Client: My starting design is a nanobody aimed at a protease inhibitor from Marfavirus.

The target is: MSVTGKTFKLTDEKFKEYLGRYSTIAEVFVECNPTNLPFKVLACDEGGNILAIEIPGGKVLRADEDELSEYWCIFLDTAYNRDMPGFHLVEADPVVAPSEEETGYYVLTVNKDSKAILGPLTSKDAYEFAERQALNAVPEVVVQVLKIEATASVEVKFK

The nanobody is: QVQLQESGGGLVQAGGSLRLSCAASGRIDSDILMGWFRQAPGKEREFVAAILLGTGYTYDADSVKGRFAISRDNAKNTVYLQMNSLKPEDTAVYYCAALVESIYKPRVRNFQYWGQGTQVTVSS

Co-folded model of the target and the binder:
């Protein structure tokens, strides 16, 4: 049974491992998907091994191509079988791309000593900034994109 | 941290059969691609066949397709290469190899662990 067309994300544990960027596939994946957004499976082989995926925003990763030329597949079929060694993909709902014209997005960066907030931004700018921050961050830093829907505003009092 | 031990090589007449074995030991906590390469005198080491221990998915080189079959025994972490319809051009040292990151192509440079080799000689 093929998982083509289904949407998955890495488990949090596996994504943390990928953030170490110790393999070419981890490096490539993190560069185009630094917040572990759900991705869509575009192609499988007859054994159910995943050959191609699409990251939100349209980036496509294909085994045996470009930076992944030494990979025969991107994920083994065992990656999405909870009962197998090497399980690390969970099925997830597709991400609906935010409107690029809509503002009200903020990027929150947290480390152990401080918090910083940037915004309001468009969705595109917020996600781009968050991606750059995550690529340059040590693992202890948390970067989040926030959408403030109704009354979300930052009130700052200076004395 | 993976050790490989081969057995089963020898001398056989053309058209005959041999079965090679490779036992893996050490830390095996992920799906490992195990397989066989061979090196004939004066030639480079070439891929023969490989199998994923966890799933049983197999890969064969075109030159041996239909004649060689790779299999596994999960209880023993052992792979077997059944070699049938042997030809003099199959004469080589056969090496067992393992690749921990099993999504890599089974090229010589990608395999991390190697056995010492076992000689297979096919006489005409």
């Amino acid at each position: 049974m093929s998982v083509t067309g289904k949407t998955f994300k890495l488990t949090d544990e596996k994504f943390k491992e990928y953030l170490g960027r110790y393999s070419t596939i981890a490096e490539v994946f993190v560069e185009c998907n630094p917040t572990n957004l759900p991705f869509k499976v575009l192609a499988c082989d007859e054994g159910g091994n995943i050959l191609a995926i699409e990251i939100p925003g349209g980036k496509v990763l294909r085994a045996d191509e470009d930076e992944l030329s030494e990979y025969w597949c991107i994920f083994l079929d065992t990656a999405y079988n909870r009962d197998m060694p090497g399980f690390h993909l969970v099925e997830a709902d597709p991400v609906v791309a935010p409107s690029e014209e809509e503002t009200g997005y903020y990027v929150l960066t947290v480390n152990k000593d401080s918090k910083a907030i940037l915004g309001p931004l468009t969705s595109k700018d917020a996600y781009e900034f968050a991606e750059r921050q995550a690529l340059n961050a040590v693992p202890e830093v948390v970067v989040q994109v926030l959408k403030i829907e109704a009354t979300a505003s930052v009130e700052v009092k200076f004395k | 941290q993976v050790q490989l031990q081969e057995s089963g090589g020898g001398l056989v007449q053309a058209g005959g059969s041999l079965r090679l074995s490779c036992a893996a030991s050490g830390r095996i906590d992920s799906d490992i691609l195990m397989g066989w390469f061979r090196q004939a005198p004066g030639k480079e080491r070439e891929f023969v066949a490989a199998i994923l221990l966890g799933t049983g998915y197999t890969y064969d080189a075109d030159s041996v397709k239909g004649r060689f079959a790779i299999s596994r025994d999960n209880a023993k972490n052992t792979v077997y290469l059944q070699m049938n319809s042997l030809k003099p051009e199959d004469t080589a040292v056969y090496y067992c190899a393992a690749l921990v990151e099993s999504i890599y192509k089974p090229r010589v440079r990608n395999f991390q662990y190697w056995g010492q080799g076992t000689q297979v000689t096919v006489s005409s």

How does it sit?

Consultant: The predictions cannot place it reliably on the target. Every structure, gain, loss and unchanged result here is computed rather than measured. Numbering runs sequentially along each chain, not by an antibody scheme.

Client: What happens with D31L in CDR1, plus L52F and Y59M in CDR2?

Consultant: The combination is predicted to be deleterious. It makes both loops more hydrophobic, but with no settled pose before or after, contacts cannot explain the decline. The start remains the working design.

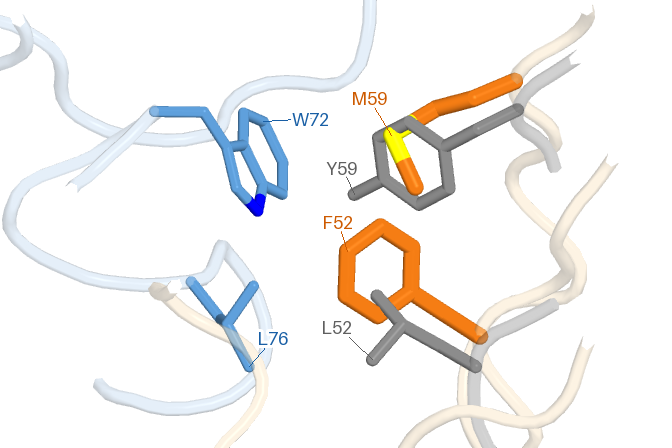
L52F and Y59M near target W72 and L76, with old side chains gray, new ones orange and target residues blue. Dashes in these pictures mark polar contacts in a single prediction; the text goes by what most predictions agree on, which may be fewer bonds.

Client: And E101N with I103F, in CDR3?

Consultant: This design is also predicted to be deleterious, and is dropped. It removes a charge and adds an aromatic ring, but its placement stays too uncertain to suggest a cause.

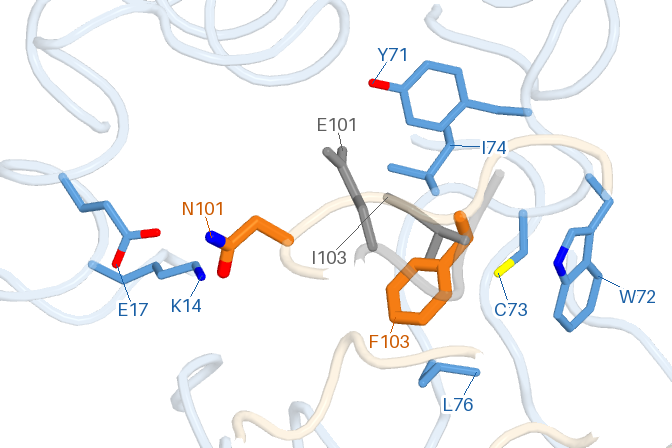
E101N and I103F with target Y71, W72, C73, I74 and L76.

Client: What about Y104L alone, in the same loop?

Consultant: It is predicted to be strongly beneficial, and gives the new working design. The nanobody now takes a defined position, with its L104 against target E70 and Y71. Leucine is smaller than tyrosine and lacks its flat ring, so it plausibly lets CDR3 settle against this target loop.

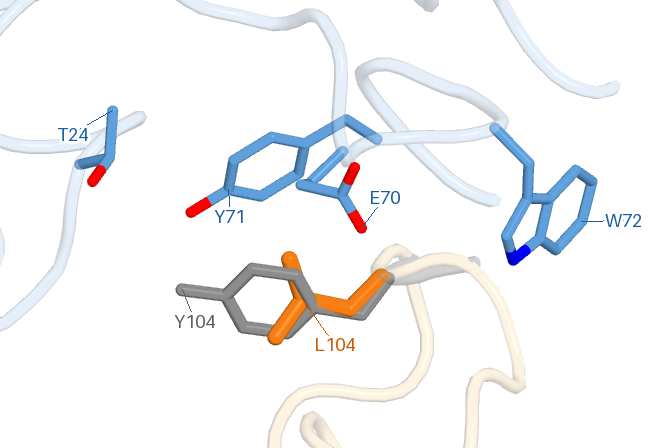
Y104L beside target E70, Y71 and W72.

Client: From there, how do T55I, L104F and R107L fare?

Consultant: Together they are predicted to be strongly deleterious. In the working design, binder T55 rests on target T78, L104 meets target E70 and Y71, and R107 forms a salt bridge with that glutamate. After the mutations, the pose is lost. The ring at 104 and the missing charge are both suspects.

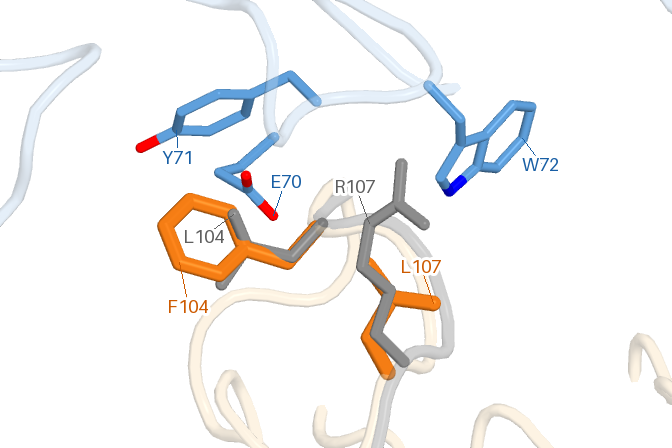
L104F and R107L with target E70, Y71 and W72.

Client: And D29V, T55S and L104Y?

Consultant: The prediction is again strongly deleterious, with no reliable placement. Beforehand, binder D29 has no lasting contact and T55 touches target T78. Restoring tyrosine at 104 is the likeliest cause, since it reverses the mutation that establishes the pose.

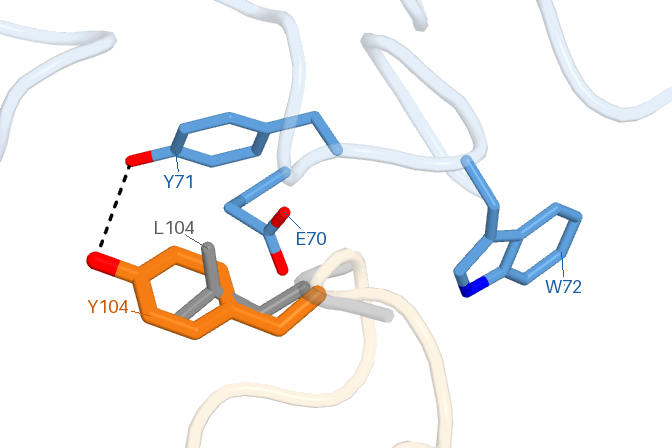
L104Y next to target E70, Y71 and W72.

Client: What does E101Q do by itself?

Consultant: Its predicted effect is deleterious. Binder E101 both hydrogen-bonds to target Y71 and lies against it. Glutamine keeps the bond and adds another to target S23, but loses the packing. That packing, or a charged acceptor for the tyrosine hydroxyl, may matter more than the extra bond.

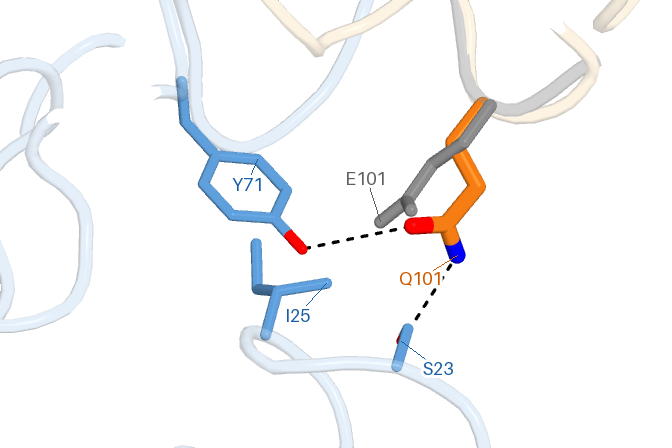
E101Q with target S23, I25 and Y71.

Client: How about L104F with R109K?

Consultant: That pair is predicted to be strongly deleterious. Binder L104 and the R109 salt bridge both engage target E70 beforehand, and afterwards the pose is unresolved. Lysine keeps the positive charge, which points suspicion toward the aromatic at 104, though neither mutation is isolated.

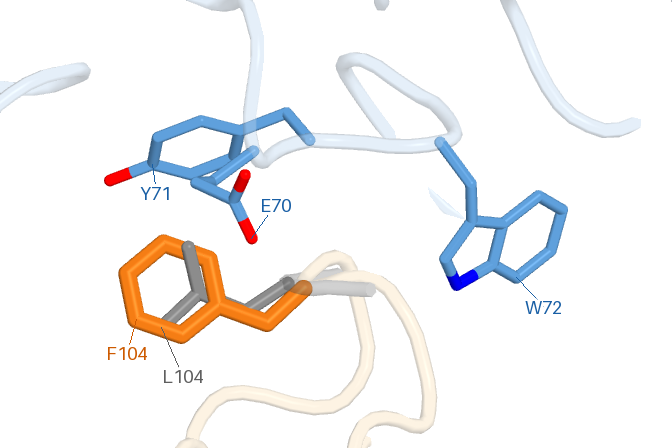
L104F near target E70, Y71 and W72.

Client: And S30F in CDR1 with L52F in CDR2?

Consultant: They are predicted to be neutral. Binder S30 touches target P85, while F30 also reaches T78 and M84. Meanwhile, binder position 52 loses its faint contact with target L76. The effects may cancel, or both may be small. The working design still carries only Y104L.

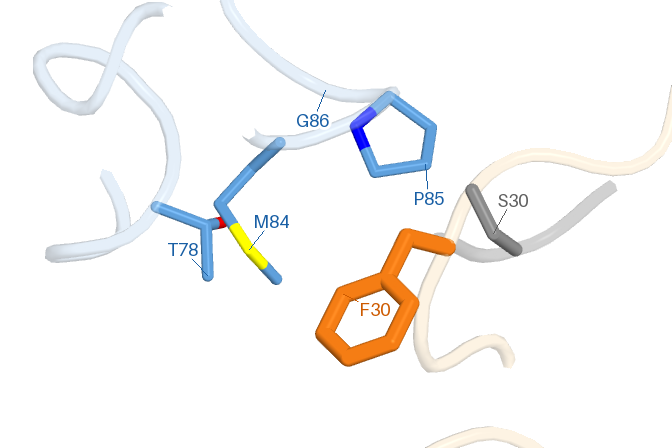
S30F with target T78, M84, P85 and G86.

Client: What follows from S102R and L104V?

Consultant: A deleterious result is predicted. Binder R102 keeps the backbone hydrogen bond to target W72 and adds contact with L76, but V104 touches only target Y71, giving up E70. Binder E101 and I103 also gain contacts, with target S23 and I74 respectively. Valine may be too short, or arginine may carry a cost that the contacts do not show.

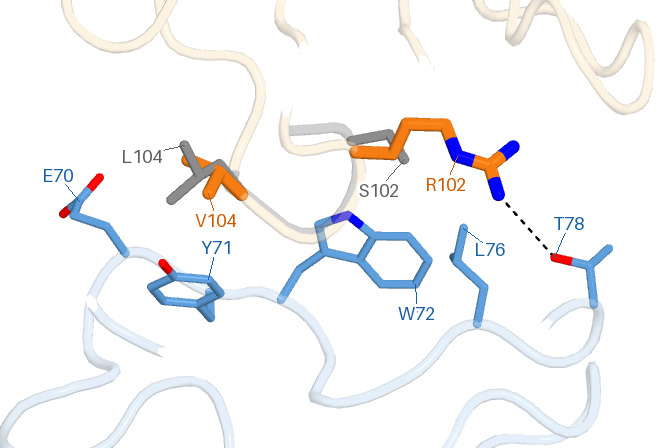
S102R and L104V among target E70, Y71, W72 and L76.

Client: What about L99T and I103Q in CDR3?

Consultant: This design comes out neutral in the predictions and is not kept. Binder position 99 has no stable contact either way. I103 lies against target I25, Y71, C73 and L76, its backbone paired with that of W72. Glutamine gives up I25 and L76 but adds hydrogen bonding, including to the backbone of target I74. Binder E101 and K105 also lose packing against target Y71 and W72 respectively. Polar gains may balance these losses.

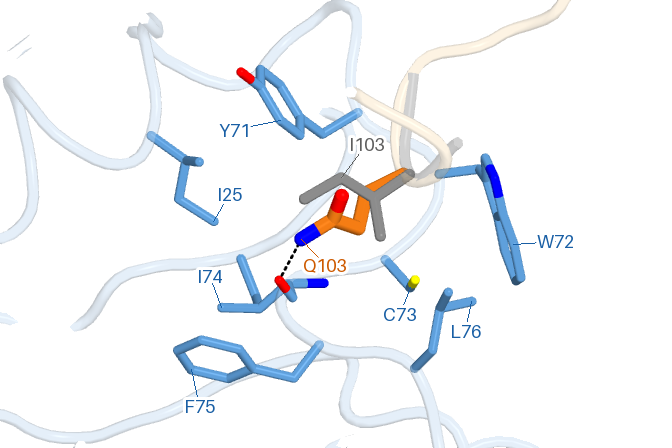
I103Q with target I25, Y71, W72, C73, I74 and L76.

Client: And Y57R, I103D and R109Y?

Consultant: The set is predicted to be deleterious. In CDR2, R57 replaces tyrosine's hydrogen bond and packing at target D77 with a salt bridge, and adds contacts with G47 and N49. Binder D103 loses target I25 and L76 without bonding to I74, and Y109 trades the salt bridge to target E70 for a hydrogen bond and packing. Either CDR3 change could be responsible, since burying a carboxylate and breaking a charge pair can both be costly.

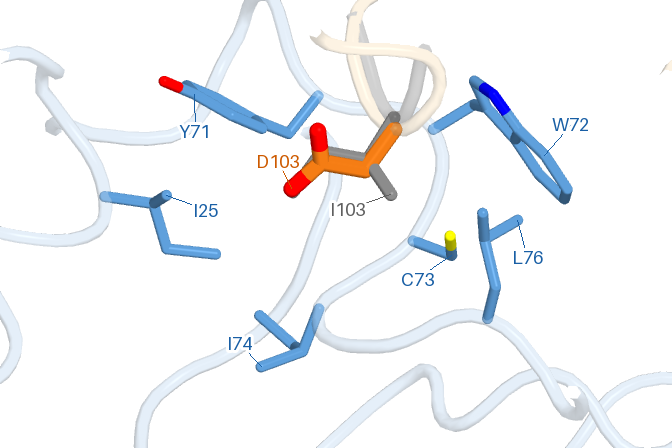
I103D amid target I25, Y71, C73, I74 and L76.

Client: How do Y59I, E101N and I103R compare?

Consultant: They are predicted to be strongly deleterious. Binder position 59 loses its contact with target W72, and N101 keeps the hydrogen bond to target Y71 but not the packing, echoing E101Q. Binder R103 leaves target L76 while bonding to Y18 and the I74 backbone. Lost aromatic contacts may outweigh those bonds, but the blame cannot be divided.

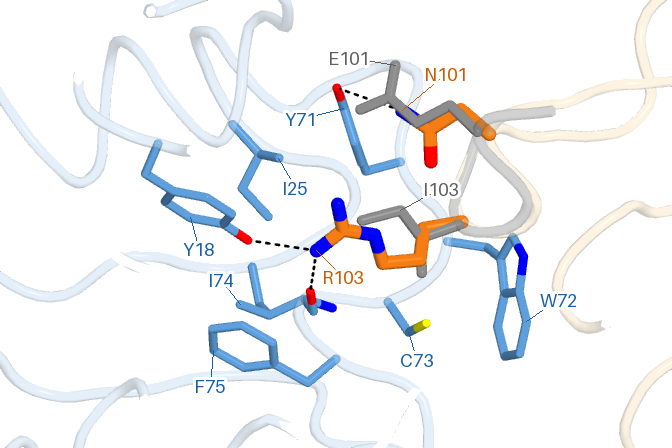
E101N and I103R with target Y18, I25, Y71, W72 and I74.

Client: What about G54A, I103N and N110H?

Consultant: This combination is predicted to be beneficial and becomes the working design. In CDR2, G54 only grazes target M84, whereas alanine rests on P85. Binder N103 gives up target I25 and L76, but keeps Y71, C73 and the W72 backbone pairing, and hydrogen-bonds to the I74 backbone. Unlike aspartate, its side chain is uncharged and can donate a hydrogen bond. Binder H110 lies against target E70 instead of hydrogen-bonding to it. No single mutation can take the credit.

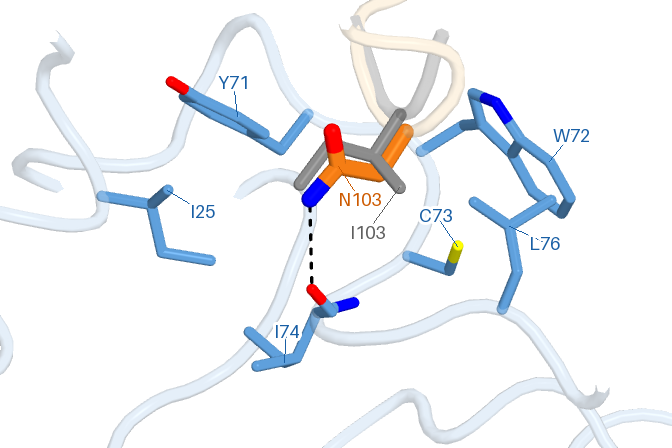
I103N with target Y71, W72, C73 and I74.

Client: On that background, what do S102F and L104V do?

Consultant: Their predicted effect is strongly deleterious, so neither is kept. Binder S102 and L104 both make backbone hydrogen bonds to target W72, and L104 also meets E70 and Y71. The mutated design has no dependable pose. Valine retains a pose in the earlier S102R design, so the bulky ring at 102 may contribute, though the background also differs.

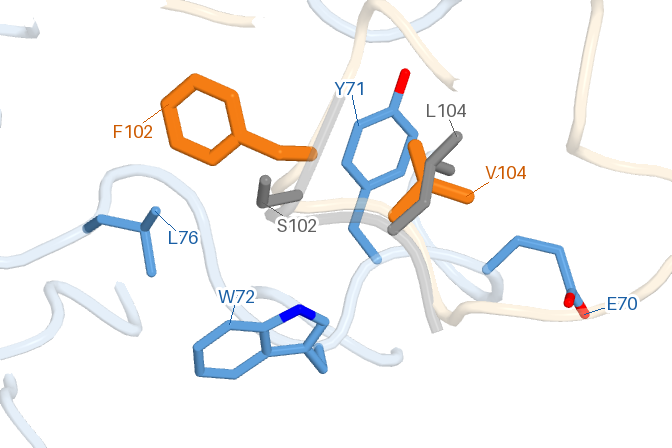
S102F and L104V near target E70, Y71, W72 and L76.

Client: And T55S with Y57Q, in CDR2?

Consultant: The pair is predicted to be beneficial and is carried forward. Binder position 55 brushes target D77, T78 and M84 with either side chain. Y57 has no persistent contact in the preceding working design, and Q57 only just reaches target N49. Such faint contacts do not explain the gain.

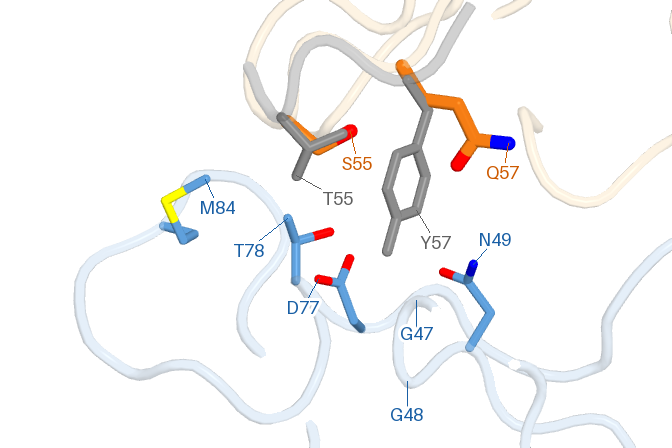
T55S and Y57Q with target N49, D77, T78 and M84.

Client: Which design is best overall?

Consultant: The one carrying G54A, T55S, Y57Q, I103N, Y104L and N110H. Together these are predicted to be strongly beneficial relative to the start, with moderate confidence in the modelled interface.

Its sequence is: QVQLQESGGGLVQAGGSLRLSCAASGRIDSDILMGWFRQAPGKEREFVAAILLASGQTYDADSVKGRFAISRDNAKNTVYLQMNSLKPEDTAVYYCAALVESNLKPRVRHFQYWGQGTQVTVSS

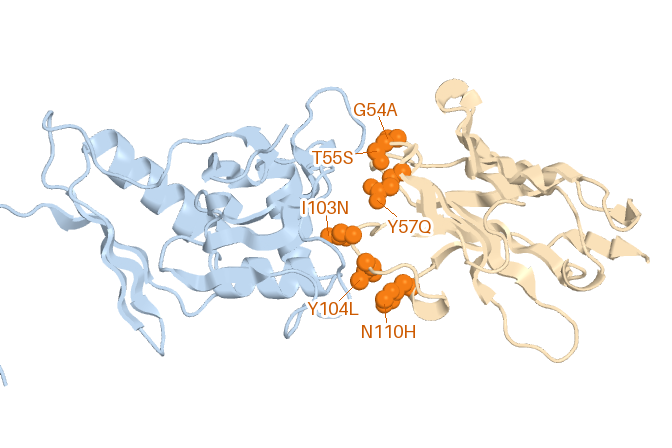
The whole final complex, with the target pale blue, the binder pale orange and side chains that differ from the start as orange spheres.

Client: So what does this target want from a binder?

Consultant: The predictions favor a CDR3 lying along the target loop from S69 to I74, held by backbone hydrogen bonds from binder S102, N103 and K105. The clearest preference is leucine at binder 104, against target E70 and Y71. Glutamate at 101 suits target Y71, and position 103 accommodates an uncharged amide that reaches the target's I74 backbone.

Positive side chains complement the target's acids: binder K105 pairs with D64, and R107 and R109 with E70, which H110 also touches. At the edges, binder D29, D31, L52 and A54 meet target G86, T78, L76 and P85 respectively.

The predictions disfavor tyrosine at 104 and glutamine at 101. On evidence from combined mutations only, they also argue against phenylalanine or valine at 104, bulk at 102, charge at 103, and replacing the arginines that face target E70.